# Fitting a Helical Minibinder to a DUF4242 Protein

A tryptophan sits on a loop of the target, a DUF4242 domain-containing protein from Eubacteriales, in a site that also holds a phenylalanine and several acidic side chains. A 91-residue minibinder faces this site with its third and fourth helices. Every complex here is modelled, and every binding outcome is a prediction rather than a measurement.

Target: MVVGIRFAADAPVRTVLQAVLPIFPTADVDFLVREYWVCTFGNGLPERRFTAQEMRRAVDALTPDEHAELFTIYVLPHDAPDTPPSSCEDFCARGFTMAFYAYDGDGYALLAQSEEQVEAVIKTLRKAVEIRSVEAVERETLARWAF

Starting binder: GLSEAAIEALAAIVPGARSEEDVERFLAERYLRPLADPRITEEEVRAEMDELKPLMRGLRAAVARHPELIGPLRAVLQVKQQYRERLKELQ

In silico complex, binder last:
């Protein structure tokens, strides 16, 4: 079952991504970065597919105090095509683990396969950053916005 | 200066603005002057940061079509950074 949430975190994007990445099993997934935009410094993640190791290195190289204005990052199987899901059904059928979004410099949202996965992400993030305004969002609303 | 098409796009986002200087003046009056009030609260800082969001979204879209509007966009980002610094002081 696909579930969506949004939350606020006043933290640099490197800090947020460093906290989130270890949650995913590195042997089974890649990361597809789309629409990555950080306004202040012009440096960010290129819009491409990363292995988990490549993603960790790229995130570690980000400017430490920069905030994300917009990104979409998909967590997907190694053999999945490099295209965004077209629907929640497609998200599930293609085996996507998560879609993770940032917007507006302090806004985040995620689409996950279960409430349990969402809870794990939030619990992990709270160890590293202050999280505010955790809200459930209809998954179809997030899917239309992101896909 | 800016082309007339770029000025039209800018004015749709910051009414009356025809230049980066106009945007800077608008930001100073609307956002920086209230930020300097020593009585401002964390809640008020966050509320004003929320008011900057549609401005940022509009300018990002305008820069995609008119790259010369990068100056106004940088000006808003500098204000946003000052809001983040003020927020840290209040926490």
């Amino acid at each position: 079952m696909v579930v969506g949430i949004r939350f606020a975190a006043d933290a640099p994007v490197r800090t947020v991504l460093q906290a989130v990445l270890p949650i995913f099993p590195t042997a089974d997934v890649d990361f597809l970065v789309r629409e990555y935009w950080v306004c202040t410094f012009g440096n960010g993640l290129p819009e491409r597919r990363f292995t988990a190791q490549e993603m960790r290195r790229a995130v570690d190289a980000l400017t430490p105090d920069e905030h994300a204005e917009l990104f979409t990052i998909y967590v997907l199987p190694h053999d999945a095509p490099d295209t965004p899901p077209s629907s929640c059904e497609d998200f599930c059928a293609r085996g996507f683990t998560m879609a993770f979004y940032a917007y507006d410099g302090d806004g985040y949202a995620l689409l996950a396969q279960s409430e349990e996965q969402v809870e794990a992400v939030i619990k992990t993030l709270r160890k590293a950053v202050e999280i505010r305004s955790v809200e459930a969002v209809e998954r179809e609303t997030l899917a239309r916005w992101a896909f | 200066g800016l082309s007339e098409a770029a000025i039209e796009a800018l004015a749709a986002i910051v009414p009356g603005a025809r230049s980066e200087e106009d945007v800077e003046r608008f930001l100073a009056e609307r956002y920086l002057r209230p930020l300097a009030d020593p009585r401002i609260t964390e809640e008020e800082v966050r509320a004003e940061m929320d008011e900057l969001k549609p401005l940022m979204r509009g300018l990002r879209a305008a820069v995609a079509r008119h790259p010369e509007l990068i100056g106004p966009l940088r000006a808003v980002l500098q204000v946003k950074q000052q809001y983040r610094e003020r927020l840290k002081e209040l926490q």

All swaps are in the binder, and each trial builds on the best design so far and is compared with it.

## Helix 3 and the aspartates

Problem 1. Met49, on helix 3, has no steady contact with the target. Is Met49Phe likely to hurt the interaction?

Solution. No, it is predicted to help, and the swap is kept. Phe49 rests against the target's Asp106, perhaps because a rigid ring fills that space more steadily than flexible methionine. Elsewhere, binder Arg84 gains a hydrogen bond to the backbone of target Gly105, while binder Leu73 leaves target Trp37.

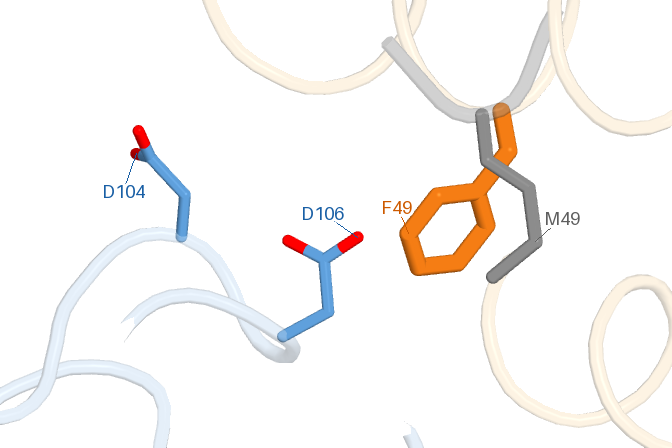
Met49Phe beside target Asp104 and Asp106, with the old side chain gray, the new one orange and target residues blue. In every panel, a dashed line is a polar contact in that particular model; only those that persist from model to model count as bonds in the text.

Problem 2. Lys53, on helix 3, lies against the target's Asp104 and forms a salt bridge with Asp106. If the binder carried Lys53Arg, would predicted binding get stronger?

Solution. No, it is predicted to weaken greatly, so lysine stays. The variant cannot be placed reliably on the target, leaving no contacts to explain the loss. Since both residues are positive, charge alone is apparently not enough here.

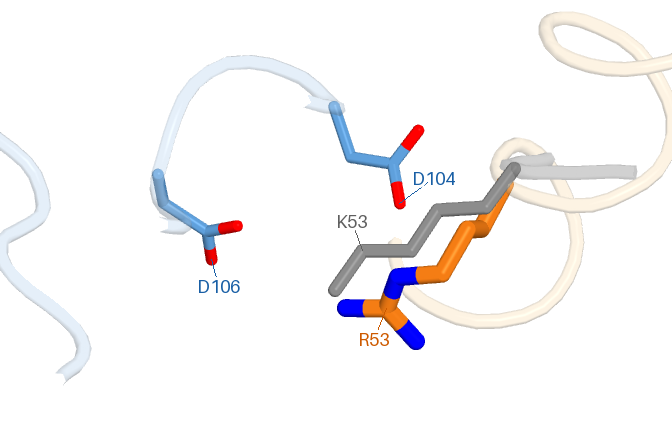
Lys53Arg beside target Asp104 and Asp106.

## The aromatic loop and its surroundings

Problem 3. Arg74, on helix 4, makes no lasting contact with the target. Is Arg74Trp a gain or a loss for binding?

Solution. A predicted loss, and the swap is dropped. Trp74 lies against the target's Thr40 and Phe41, and binder Leu73 returns to target Trp37. These added contacts do not explain the result, but they show that touching more of the target need not improve a design.

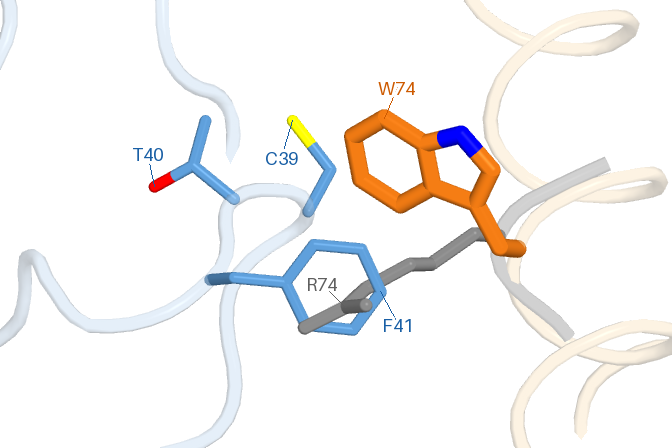
Arg74Trp beside target Cys39, Thr40 and Phe41.

Problem 4. Leu73, on helix 4, now leans on the target's Phe41. Does Leu73Ala weaken the interaction?

Solution. No, the modelled interaction tightens, and the swap is carried forward. Ala73 settles against the target's Trp37, as does binder Met56. The smaller side chain may let the two helices fit more closely around the bulky ring.

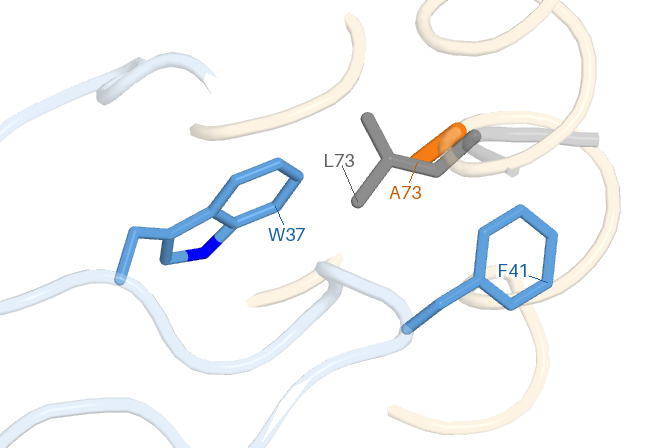
Leu73Ala beside target Trp37 and Phe41.

Problem 5. On helix 3, Arg46 forms a salt bridge with the target's Asp10 and lies against its Arg132, despite their like charges. Binder Arg60 touches target Trp37 and Leu70 and pairs with Glu69. Is Arg46Glu with Arg60Leu an improvement or a regression?

Solution. A predicted regression, so neither is kept. Glu46 only grazes target Arg132, and Leu60 touches target Trp37 and Glu69. Binder Phe49 loses target Asp106, while binder Arg84 trades its bond to target Gly105 for a salt bridge with Asp10. Losing the original salt bridges may be the cost, though this trial cannot apportion it between the swaps.

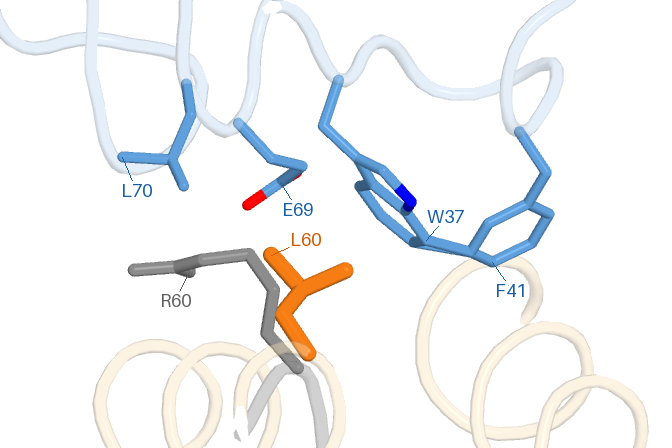
Arg60Leu beside target Trp37, Phe41, Glu69 and Leu70.

Problem 6. In the best design so far, Arg74 on helix 4 touches the target's Cys39 and hydrogen-bonds to its backbone. Is Arg74Gln likely to hurt the interaction?

Solution. No, predicted binding stays about the same, and arginine remains. Gln74 merely brushes the target's Thr40, which suggests that the lost Cys39 contacts contribute little.

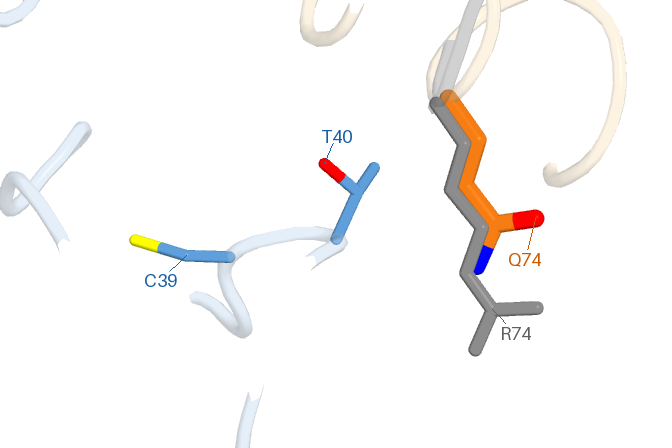
Arg74Gln beside target Cys39 and Thr40.

Problem 7. Ser3, in a binder loop, has no steady target contact, and Gln81 on helix 4 skims the target's Asp65 and His67. If the binder carried Ser3Thr and Gln81Lys, would predicted binding get stronger?

Solution. No, it is expected to stay about the same, and neither swap is adopted. Thr3 finds no partner, while Lys81 touches target Thr40 and forms a salt bridge with Asp65. The new pair may only just repay the cost of drawing its charges out of water.

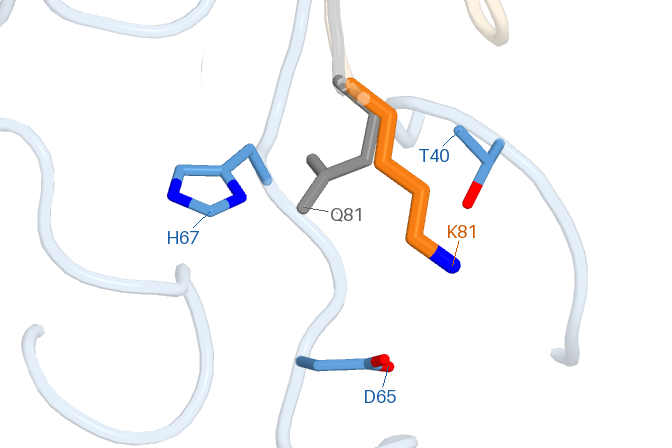
Gln81Lys beside target Thr40, Asp65 and His67.

## The middle of the helix 3 face

Problem 8. Arg57, on helix 3, forms a salt bridge with the target's Asp104. Is Arg57Lys a gain or a loss for binding?

Solution. A computed loss, so arginine stays. Lys57 keeps the charge but has no steady hold on the target. Arginine's longer reach and broader charged tip probably engage the aspartate more dependably.

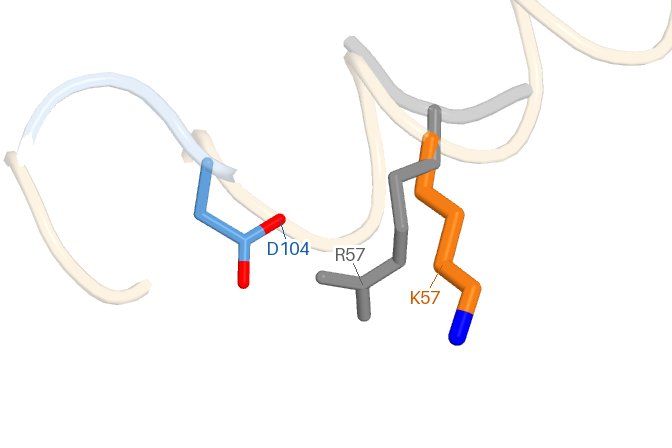
Arg57Lys beside target Asp104.

Problem 9. Arg60 on helix 3 touches the target's Trp37 and Leu70 and pairs with Glu69, while Gln78 on helix 4 has no regular target partner. Does Arg60Ile with Gln78Ala weaken the interaction?

Solution. No, the predicted interaction tightens, and both swaps are kept. Ile60 lies against target Trp37 and Glu69, while Ala78 makes no steady contact. Binder Ile70 replaces Met56 against that tryptophan, binder Lys80 presses on target Glu69, and binder Arg84 hydrogen-bonds to target His67. A compact, nonpolar isoleucine plausibly suits the ring, but neither swap is tested alone, so the credit belongs to the pair.

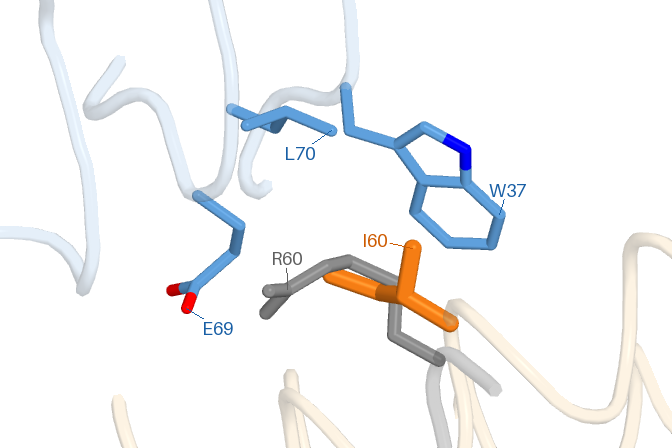
Arg60Ile beside target Trp37, Glu69 and Leu70.

## The charged network across both helices

Problem 10. Arg46, on helix 3, still pairs with the target's Asp10 and lies along its Arg132. Is Arg46Glu alone an improvement or a regression over the best design so far?

Solution. A predicted regression, and it is set aside. Glu46 hardly reaches target Arg132, and binder Lys53 now sits near that like charge. Binder Phe49 leaves target Asp106, and binder Arg84 pairs with target Asp10 while losing its hydrogen bonds to His67 and Gly105. The original salt bridge seems to outweigh any repulsion between the arginines.

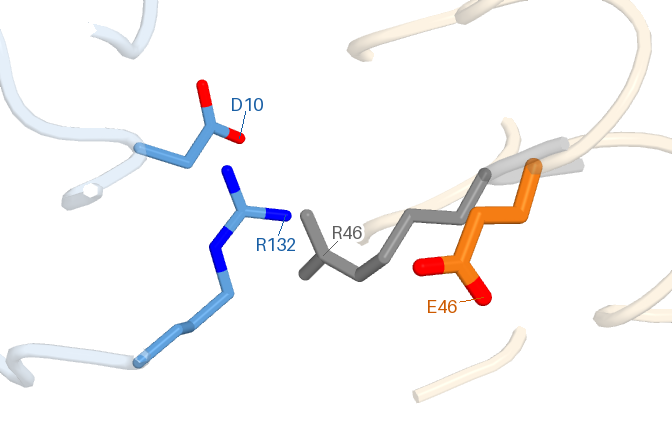
Arg46Glu beside target Asp10 and Arg132.

Problem 11. Arg46Ala puts a methyl group in place of the same side chain that meets target Asp10 and Arg132. Is it likely to hurt the interaction?

Solution. Yes, it is predicted to hurt, and arginine stays. Ala46 has no steady contact, and binder Phe49 again leaves target Asp106. Binder Arg84 switches its salt bridge from target Glu69 to Asp10. Because a neutral replacement also suffers, the arginine itself probably helps keep the interface aligned.

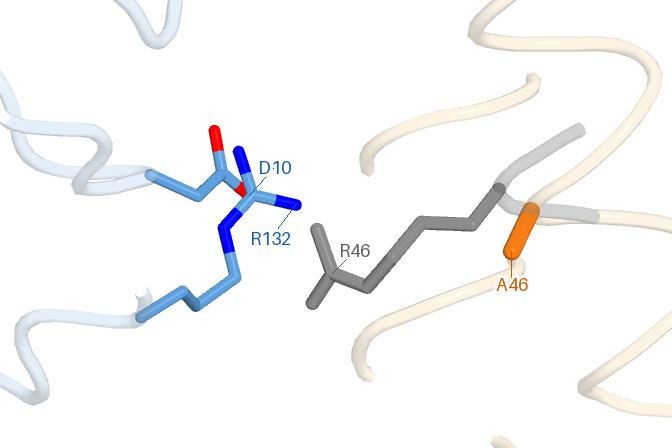
Arg46Ala beside target Asp10 and Arg132.

Problem 12. Asp50, on helix 3, sits near another negative charge, the target's Asp106. If the binder carried Asp50Phe, would predicted binding get stronger?

Solution. No, it is computed to weaken sharply, and the swap is discarded. Phe50 finds no steady partner. Binder Arg46 loses its bridge to target Asp10 and its packing against Arg132, and binder Phe49 leaves target Asp106. Binder Arg57 and Arg84 add contacts with target Asp104 and Asp10, respectively. Aspartate may help position its positive neighbours on the helix, or the ring may simply disturb the fit.

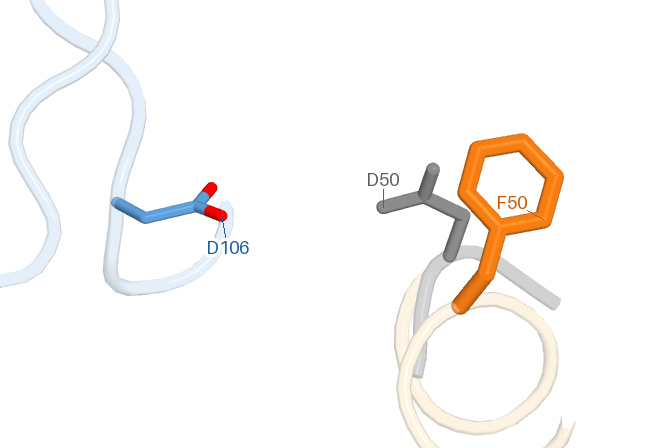
Asp50Phe beside target Asp106.

Problem 13. Val45 on helix 3 has no steady target contact. Lys80 on helix 4 lies against the target's Glu69, forms a salt bridge with it and hydrogen-bonds to the backbone of Asp104. Is Val45Ile with Lys80Tyr a gain or a loss?

Solution. A large predicted loss, and neither swap survives. No trustworthy arrangement of the complex emerges. Tyrosine cannot supply lysine's salt bridge, which makes it the likelier cause, although an effect of Val45Ile cannot be excluded.

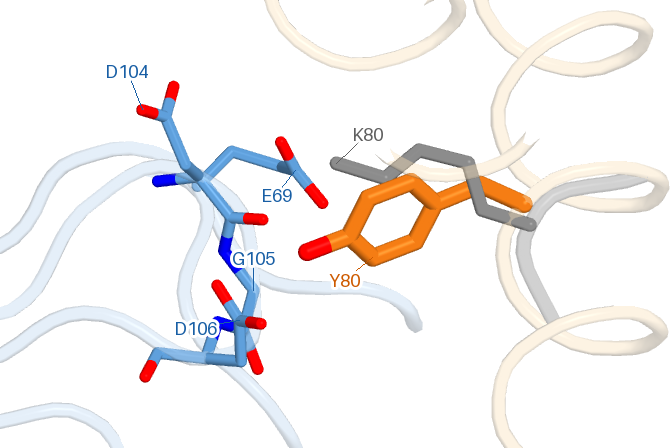
Lys80Tyr, overlaid on the earlier design's pose, beside target Glu69, Asp104, Gly105 and Asp106.

Problem 14. On helix 3, Lys53 touches the target's Asp104 and pairs with Asp106, while binder Ile60 meets target Trp37 and Glu69. Does Lys53Tyr with Ile60Leu weaken the interaction?

Solution. Yes, the prediction is far weaker, and both are dropped. The binder's placement is too uncertain to read contacts from. Alongside Lys53Arg, this suggests a specific need for lysine, but the leucine may share the blame.

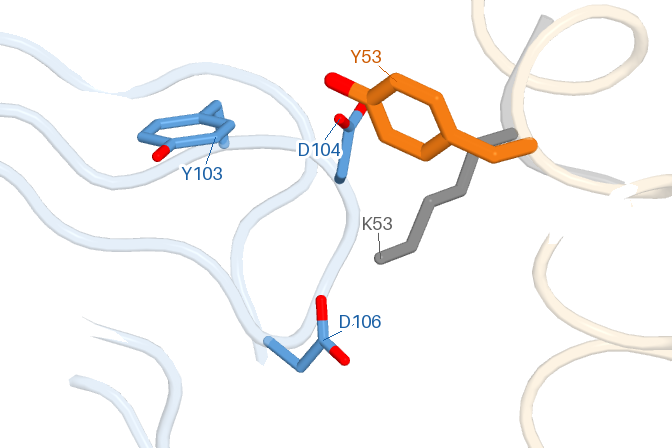
Lys53Tyr, overlaid on the earlier design's pose, beside target Tyr103, Asp104 and Asp106.

Problem 15. On helix 3, Phe49 rests on the target's Asp106 and binder Arg57 pairs with target Asp104. Is Phe49Leu with Arg57Lys an improvement or a regression?

Solution. A steep predicted regression, so neither is kept. Leu49 has no steady contact, although Lys57 does bridge to target Asp104 this time. Binder Arg46 stops packing against target Arg132, and binder Arg84 loses its hydrogen bonds to target His67 and Gly105. Removing the ring may compound the cost of Arg57Lys, whose solo trial uses an earlier design.

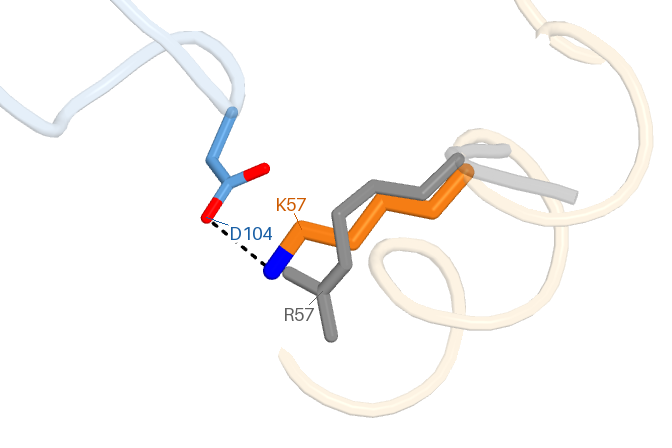
Arg57Lys beside target Asp104.

Problem 16. Arg46 on helix 3 bridges to the target's Asp10 and rests against its Arg132. Is Arg46Trp likely to hurt the interaction?

Solution. Yes, it is predicted to hurt badly, and arginine is retained. Trp46 touches both target residues but cannot form a salt bridge. Binder Phe49 leaves target Asp106, binder Lys53 approaches target Arg132, and binder Arg84 shifts from target Glu69 to Asp10. Bulk seems a poor substitute for positive charge here.

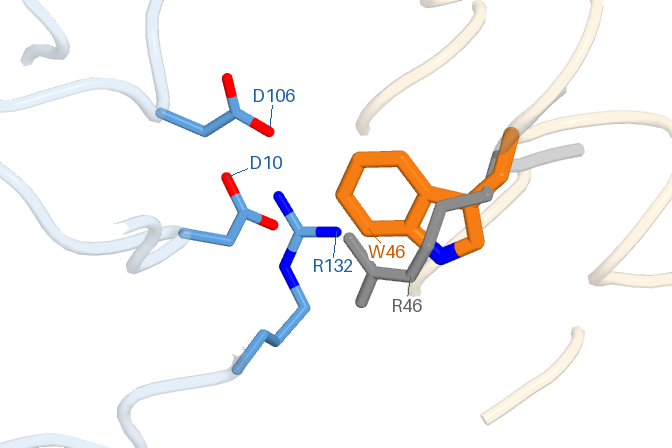
Arg46Trp beside target Asp10, Asp106 and Arg132.

## The whole interface

The best design overall carries Met49Phe, Arg60Ile, Leu73Ala and Gln78Ala. It is predicted to bind far better than the start, and its interface is modelled with confidence.

Final binder: GLSEAAIEALAAIVPGARSEEDVERFLAERYLRPLADPRITEEEVRAEFDELKPLMRGLIAAVARHPELIGPARAVLAVKQQYRERLKELQ

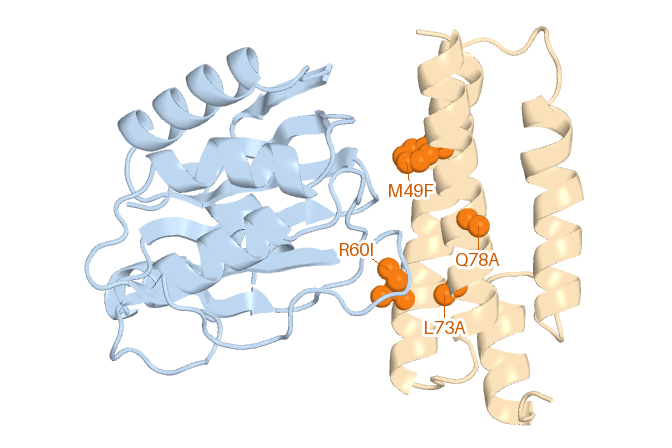
The final complex, with the target pale blue, the binder pale orange and side chains that differ from the start as orange spheres.

The predictions favor positive binder side chains facing the target's acids: Arg46 at Asp10, Lys53 at Asp106, Arg57 at Asp104, and Lys80 and Arg84 at Glu69. The case for Lys80 rests on a paired swap, and that for Arg84 on contacts alone. Shape seems to matter along with charge, since position 53 prefers lysine and position 57 arginine.

They also favor phenylalanine at binder position 49 and compact nonpolar residues around the target's Trp37. There, binder Ala73 and Ile60 (favored together with Ala78) join Val63 and Ile70, while binder Leu77 covers target Cys39 and Phe41.

The changes to avoid, by these predictions, are removing the binder's Arg46, exchanging lysine and arginine at 53 or 57, and placing bulky aromatics at 46, 50 or 74, and probably at 53 and 80. The polar swaps tried at 74 and 81 are tolerated but bring no predicted gain.